# A nanobody against a Stenotrophomonas DUF5071 protein

The surface this nanobody covers on its target, a DUF5071 domain-containing protein from Stenotrophomonas, is built from helices and mixes nonpolar side chains with polar and charged ones. All structures and binding effects here are computed predictions, not experimental findings.

Target sequence: MADDELRDAIINGIRTLLLSEPECREGMAQWNSDAATIKRLMMLDRGAVGVPHELWHYLDDVDIRVKDRDYAKAQIEHVEDLIRQWTSCNE

Starting nanobody: EVQLVESGGGLVQAGGSLGLSCSASGLNIALYDLGWYRQAPGKQREFVARITTRGTTNYADTVKGRFTISRDNAKNTVYLQMNSLKPEDTAVYYCSSSILDVYEYWGQGTLVTVSS

Numbering runs sequentially along each chain, without an antibody scheme. Every mutation is in the binder and is made on the incumbent, the best design so far.

## CDR3 and CDR1 along the helices

The first design is Ile99Val/Val102Pro. In CDR3, Ile99 rests on the target's Leu41, and Val102 on its Met1 and Leu44. The pair leaves a far weaker predicted binder, with no reliable placement on the target. Valine shortens one nonpolar contact, while proline restricts the backbone and removes its amide hydrogen; either could be responsible.

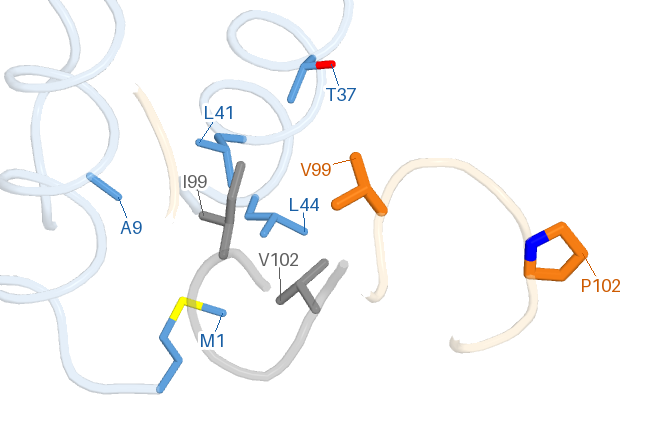
Ile99Val/Val102Pro overlaid on the earlier pose near Met1, Leu41 and Leu44, with old side chains gray, new ones orange and target residues blue. The close-ups each come from a single predicted structure, whose polar contacts are dashed; a bond that most other predictions lack is treated as absent in the text.

Tyr32Asp/Val102Asp replaces a CDR1 tyrosine that grazes the target's Thr37, along with the valine against Met1 and Leu44. In models of the complex, this variant binds far less favorably than the incumbent, and its position is uncertain. A carboxylate is plausibly costly against that nonpolar patch, though the loss of Tyr32 may also matter.

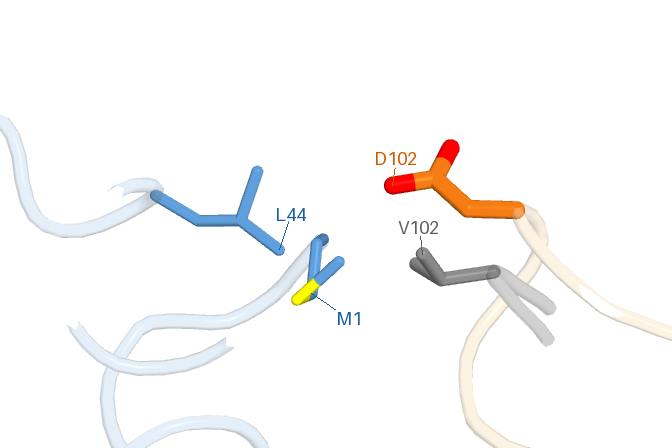
Val102Asp overlaid on the earlier pose beside target Met1 and Leu44.

Ala30Tyr enlarges a CDR1 residue that only brushes the target's Thr16. When introduced into this binder, it is predicted to impair binding severely. No dependable complex emerges, perhaps because the loop lies too close to the helix to accommodate a ring.

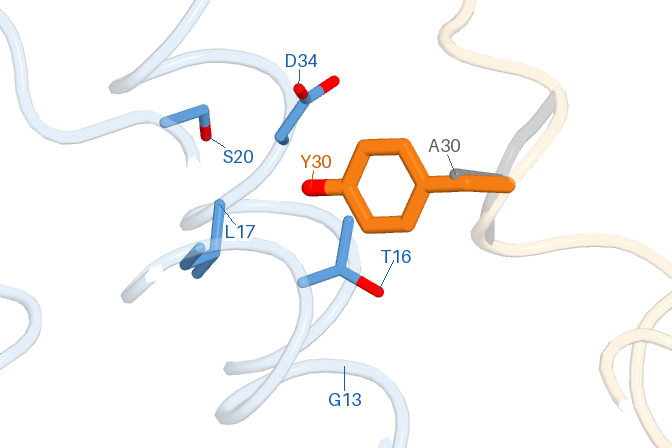
Ala30Tyr overlaid on the earlier pose near target Gly13, Thr16 and Leu17.

Leu31Asn changes the neighboring residue, which lies against the target's Thr16 and Asp34. With this mutation, the binder is expected to bind much less avidly, and it finds no clear pose. Asparagine is close to leucine in size but polar, which suggests that this site needs a nonpolar side chain.

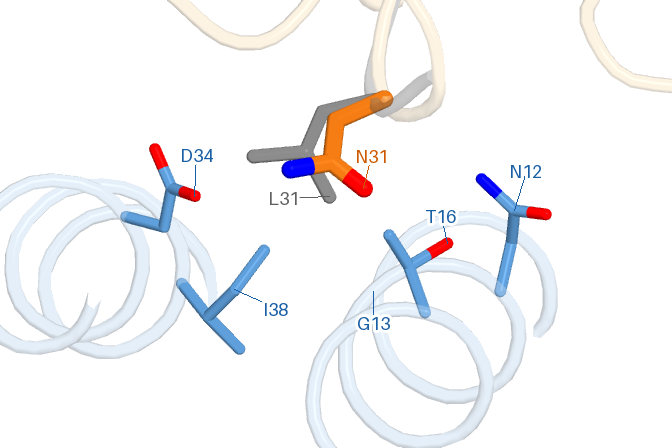
Leu31Asn overlaid on the earlier pose near target Gly13, Thr16 and Asp34.

Tyr103Phe removes the hydroxyl from a CDR3 ring that leans on the target's Arg40 and Leu41. Relative to the incumbent, it is predicted to bind better, and it becomes the new incumbent. Phe103 keeps both contacts and adds Thr37. The hydroxyl has no evident hydrogen-bonding partner on the target, so removing it may ease the fit.

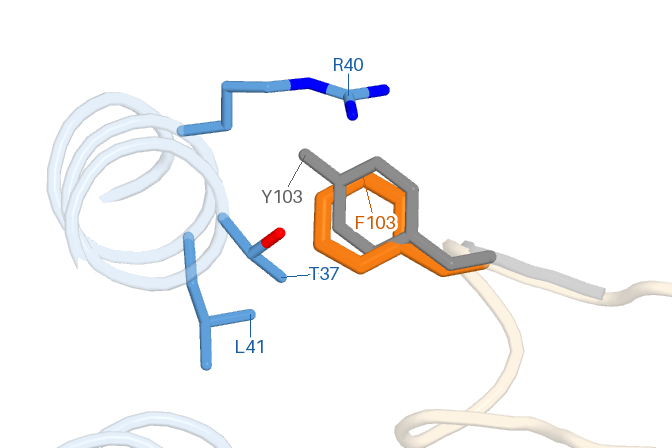
Tyr103Phe beside target Thr37, Arg40 and Leu41.

## CDR1 and CDR2 around Asp34 and Asn12

In Asn28Leu/Tyr32Arg, the outgoing asparagine contacts and hydrogen-bonds to the target's Asp34, while the tyrosine skims Thr37. The mutations leave a much weaker binder in the model, without a trustworthy pose. Leucine cannot form a side-chain hydrogen bond to Asp34, but the effect of the new arginine cannot be separated from that loss.

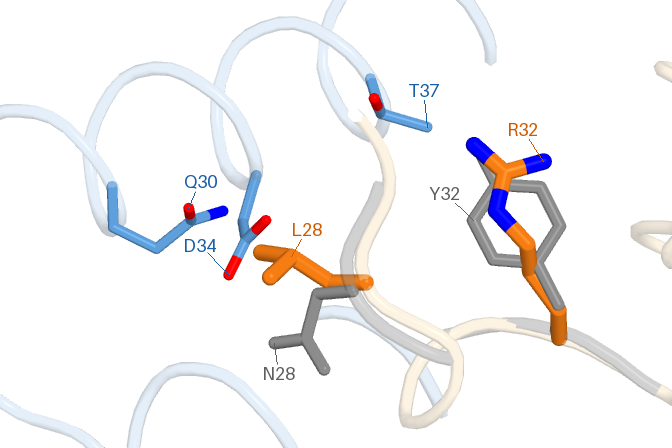
Asn28Leu/Tyr32Arg overlaid on the earlier pose near target Gln30, Asp34 and Thr37.

Leu31Trp/Thr53Leu alters two loops. In the incumbent, Leu31 nestles among the target's Thr16, Asp34, Thr37 and Ile38, and Thr53 of CDR2 hydrogen-bonds to its Asn12. The modelled variant binds far less favorably and has no well-defined placement. Tryptophan may overfill the space between the helices, and leucine lacks threonine's hydroxyl; either could explain the result.

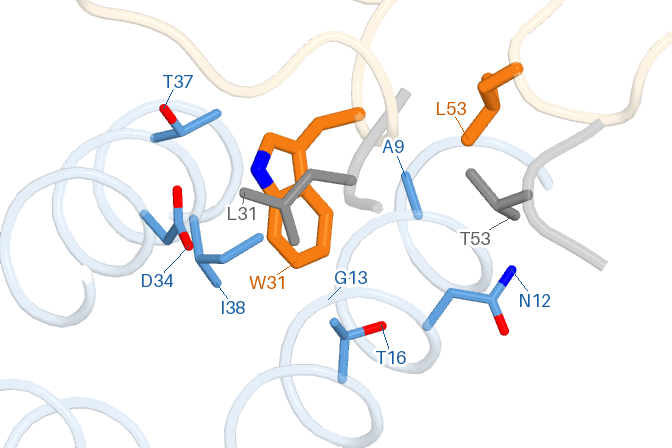
Leu31Trp/Thr53Leu with target Asn12, Thr16, Asp34 and Ile38.

Leu27Thr replaces a CDR1 leucine that has no persistent contact with the target. Introduced into this binder, it improves predicted binding and is carried forward. Thr27 hydrogen-bonds to the target's Asp34, and binder Asn28 trades its earlier contacts with that residue for a backbone hydrogen bond. Binder Thr53 now rests against Asn12. The gain probably comes from giving the carboxylate two well-placed donors.

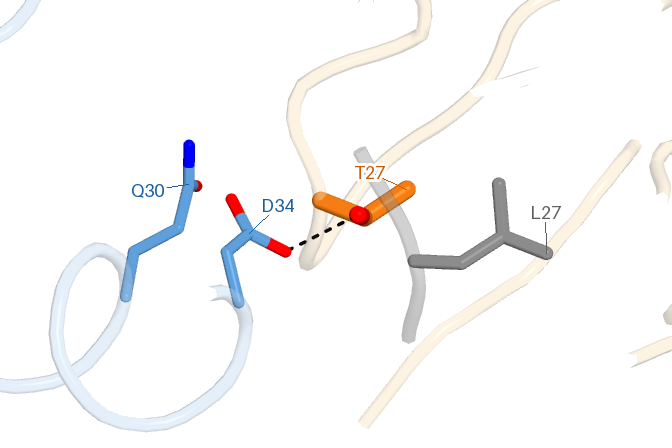
Leu27Thr beside target Gln30 and Asp34.

Thr27Asp/Leu31Val changes that threonine bonded to Asp34, together with the leucine now touching the target's Gly13, Thr16, Asp34 and Ile38. With both mutations, the binder is expected to hold the target much less avidly, and no convincing complex forms. Aspartate would set one negative charge against another, and valine may be too short to fill the leucine's place. Their shares of the loss are unknown.

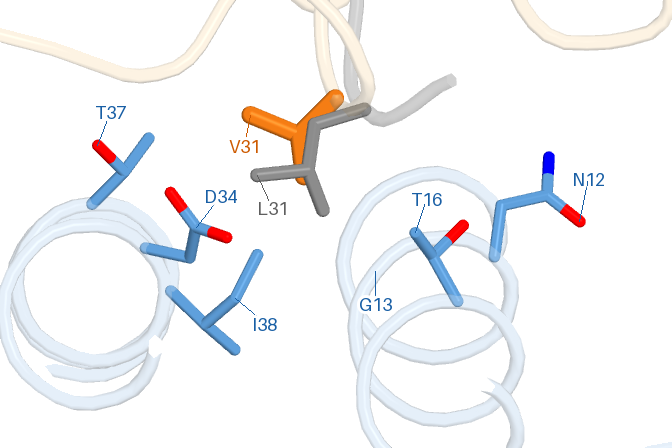
Leu31Val near target Gly13, Thr16, Asp34 and Ile38.

## The Leu41 patch and the Asp8 edge

Ile99Leu moves the branch point of the side chain that sits on the target's Leu41. Relative to the incumbent, it is predicted to bind about the same, and it is not kept. Leu99 still meets Leu41. Elsewhere, binder Asn28 reaches Thr16 and the Ala30 backbone hydrogen-bonds to Asn12, while Thr53 loses its packing against Asn12. Binder Arg54 also moves away from the like-charged target Arg15. These shifts appear to balance out.

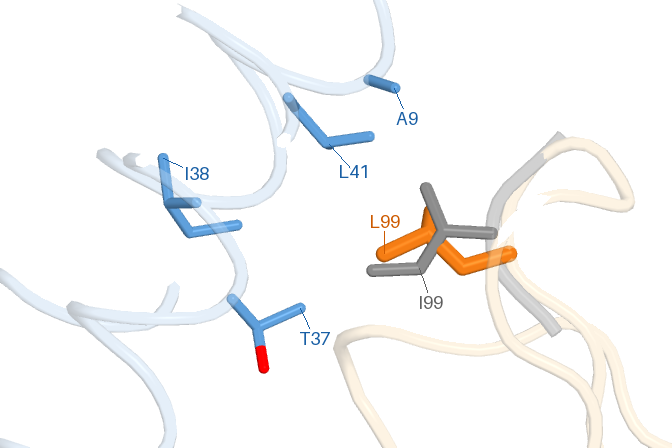
Ile99Leu with target Ala9, Thr37, Ile38 and Leu41.

Ile99Leu/Phe103Ala combines the same swap at Leu41 with removal of the ring lying on the target's Arg40 and Leu41. The pair leaves a stronger predicted binder, which takes over as the incumbent. Leu99 stays on Leu41, and Ala103 only grazes Thr37. The new contacts of binder Asn28 and Ala30 recur, and Arg54, again clear of Arg15, forms a salt bridge with target Asp8.

Since Ile99Leu alone makes little difference, the gain points to Phe103Ala, at least alongside Leu99. As with the earlier loss of the hydroxyl, less bulk at 103 may let the binder settle better.

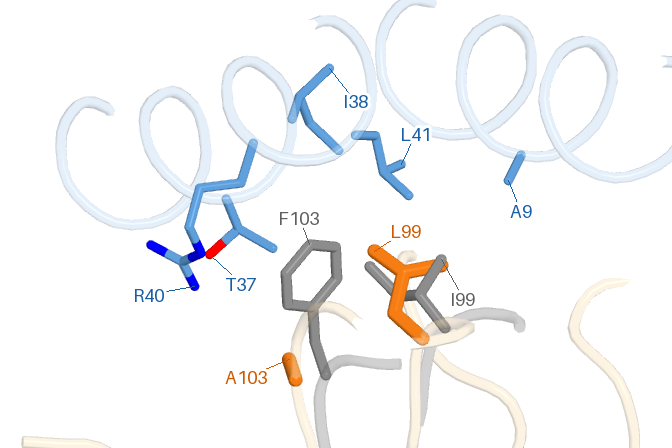
Ile99Leu/Phe103Ala near target Thr37, Arg40 and Leu41.

Ala30Val/Arg54Phe changes the alanine whose backbone bonds to the target's Asn12 and the arginine paired with its Asp8. In models of the complex, the variant binds less favorably than the incumbent. Val30 keeps the backbone bond and adds contact with Thr16, while Phe54 lies on Asn12 and cannot pair with Asp8. The lost charge pair may be to blame, as may extra bulk at 30, where tyrosine also fares poorly.

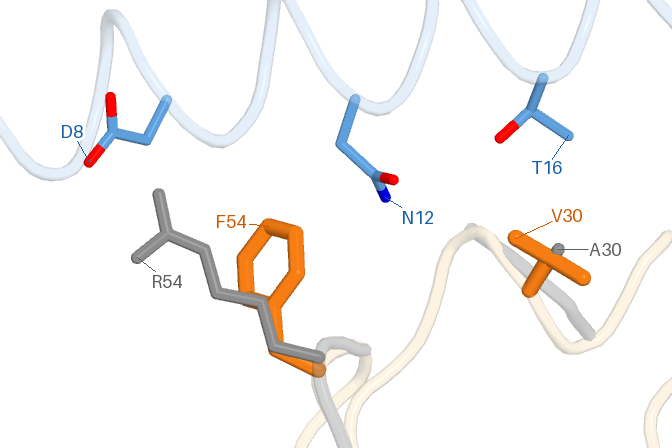
Ala30Val/Arg54Phe with target Asp8, Asn12 and Thr16.

Val102Ala trims a residue that touches the target's Arg40, Leu41 and Leu44 in the incumbent, with a backbone hydrogen bond to Arg40. When introduced, it is predicted to impair binding. Ala102 retains the hydrogen bond and the Leu41 contact but no longer packs against Arg40 or Leu44, and binder Asn28 slips off Thr16. Valine's two methyl groups seem to be needed to cover this patch.

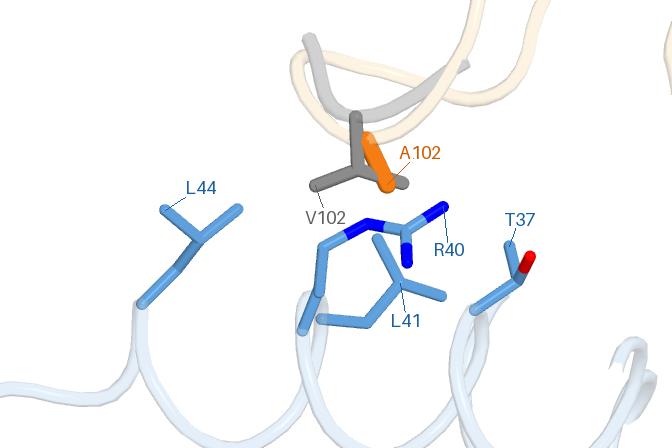
Val102Ala beside target Arg40, Leu41 and Leu44.

Leu100Ile reshapes the CDR3 side chain set against the target's Glu5, Leu6 and Leu41. With it, the binder may well bind much as before, according to the model, so the incumbent stays. Ile100 keeps Leu6 and Leu41 and exchanges Glu5 for Met1. Binder Leu31 picks up Ile38, while Arg54 loses its salt bridge. Either isomer apparently suits this nonpolar site, and the bridge looks dispensable when other contacts compensate.

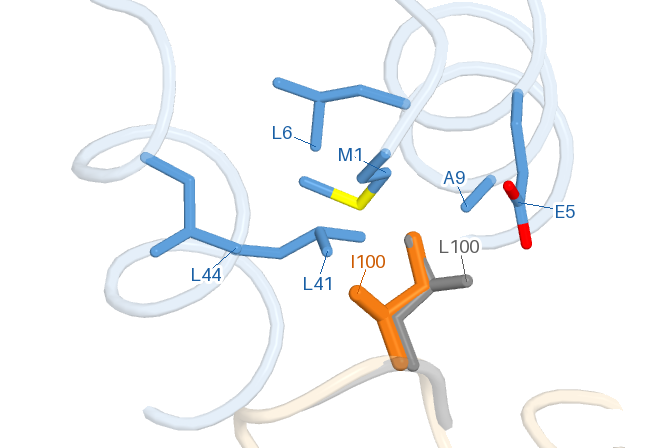
Leu100Ile with target Met1, Glu5, Leu6 and Leu41.

## Thr37, Ile38 and Asp34 on one helix

Leu99Phe puts an aromatic ring in place of the leucine on the target's Leu41. Relative to the incumbent, it is predicted to bind far worse. Phe99 touches more of this helix, adding Thr37 and Ile38. However, three binder contacts with the other helix disappear: Asn28 with Thr16, Ala30 with Asn12, and Arg54 with Asp8. The ring probably acts as a wedge, gaining local contact at the expense of the overall fit.

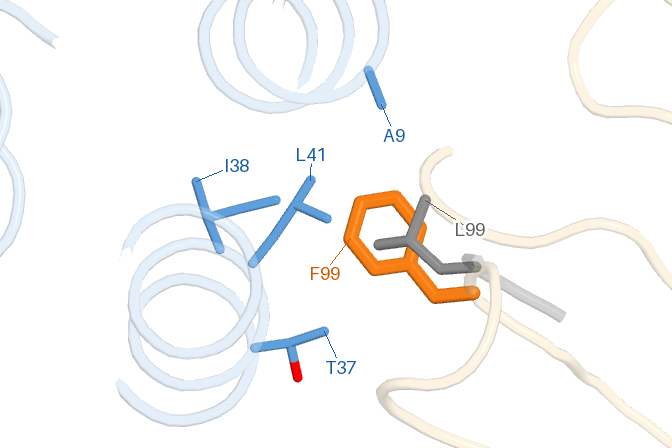
Leu99Phe with target Thr37, Ile38 and Leu41.

Thr27Gln lengthens the polar side chain that hydrogen-bonds to the target's Asp34. It leaves a weaker predicted binder and is not kept. Gln27 merely brushes Gln30 and Asp34, with no hydrogen bond, and the binder also loses Asn28's contact with Thr16 and Arg54's salt bridge. Polarity alone seems insufficient, since glutamine's longer, more flexible arm does not hold a donor where threonine does.

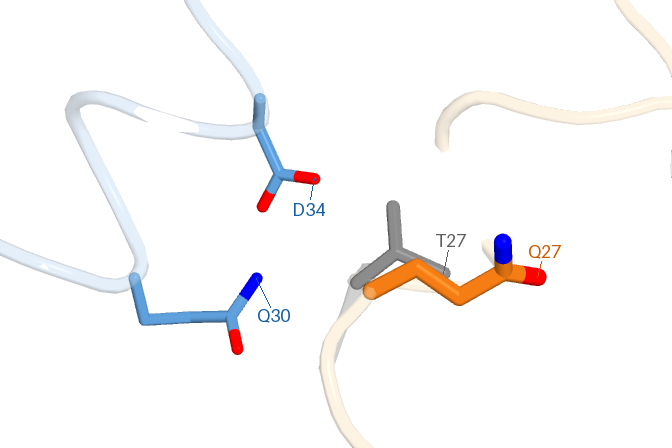
Thr27Gln beside target Gln30 and Asp34.

## What the target wants from a binder

The best design overall carries Leu27Thr/Ile99Leu/Tyr103Ala relative to the start. It is predicted to bind far better than the starting nanobody, and its interface is modelled with confidence.

Final nanobody: EVQLVESGGGLVQAGGSLGLSCSASGTNIALYDLGWYRQAPGKQREFVARITTRGTTNYADTVKGRFTISRDNAKNTVYLQMNSLKPEDTAVYYCSSSLLDVAEYWGQGTLVTVSS

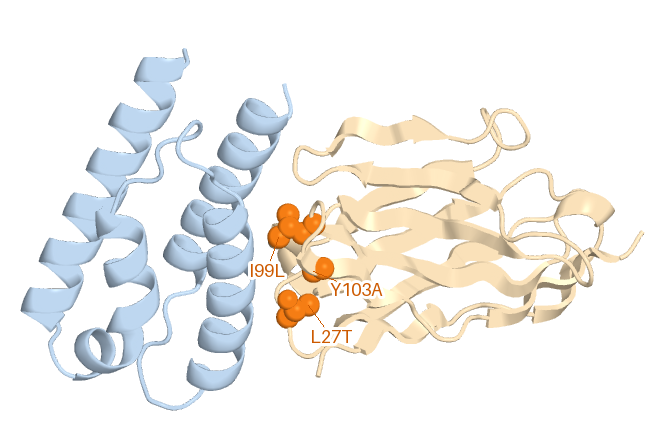
The whole final complex, with the target pale blue, the binder pale orange and the side chains that differ from the start as orange spheres.

The predictions favor medium-sized aliphatic side chains in CDR3 against the target's Leu6, Leu41 and Leu44. That means leucine at binder position 99, leucine or isoleucine at 100, and valine at 102, whose backbone also bonds to Arg40. Alanine is preferred to a ring at 103, at least with Leu99.

In CDR1, they favor a short hydroxyl donor, Thr27, which joins the Asn28 backbone in bonding to target Asp34. Ala30 stays small and bonds to Asn12 through its backbone, while Leu31 covers Gly13, Thr16 and Asp34. In CDR2, a positive Arg54 complements target Asp8, although its own contribution is not isolated.

The predictions disfavor aromatic bulk at 30 or 99, asparagine at 31, glutamine at 27 and trimming Val102 to alanine. Aspartate at 27 or 102, proline at 102, and tryptophan or valine at 31 are also suspect, though each appears only alongside a second mutation. Across these designs, a fit that engages both helices seems to count for more than extra contact at any one position.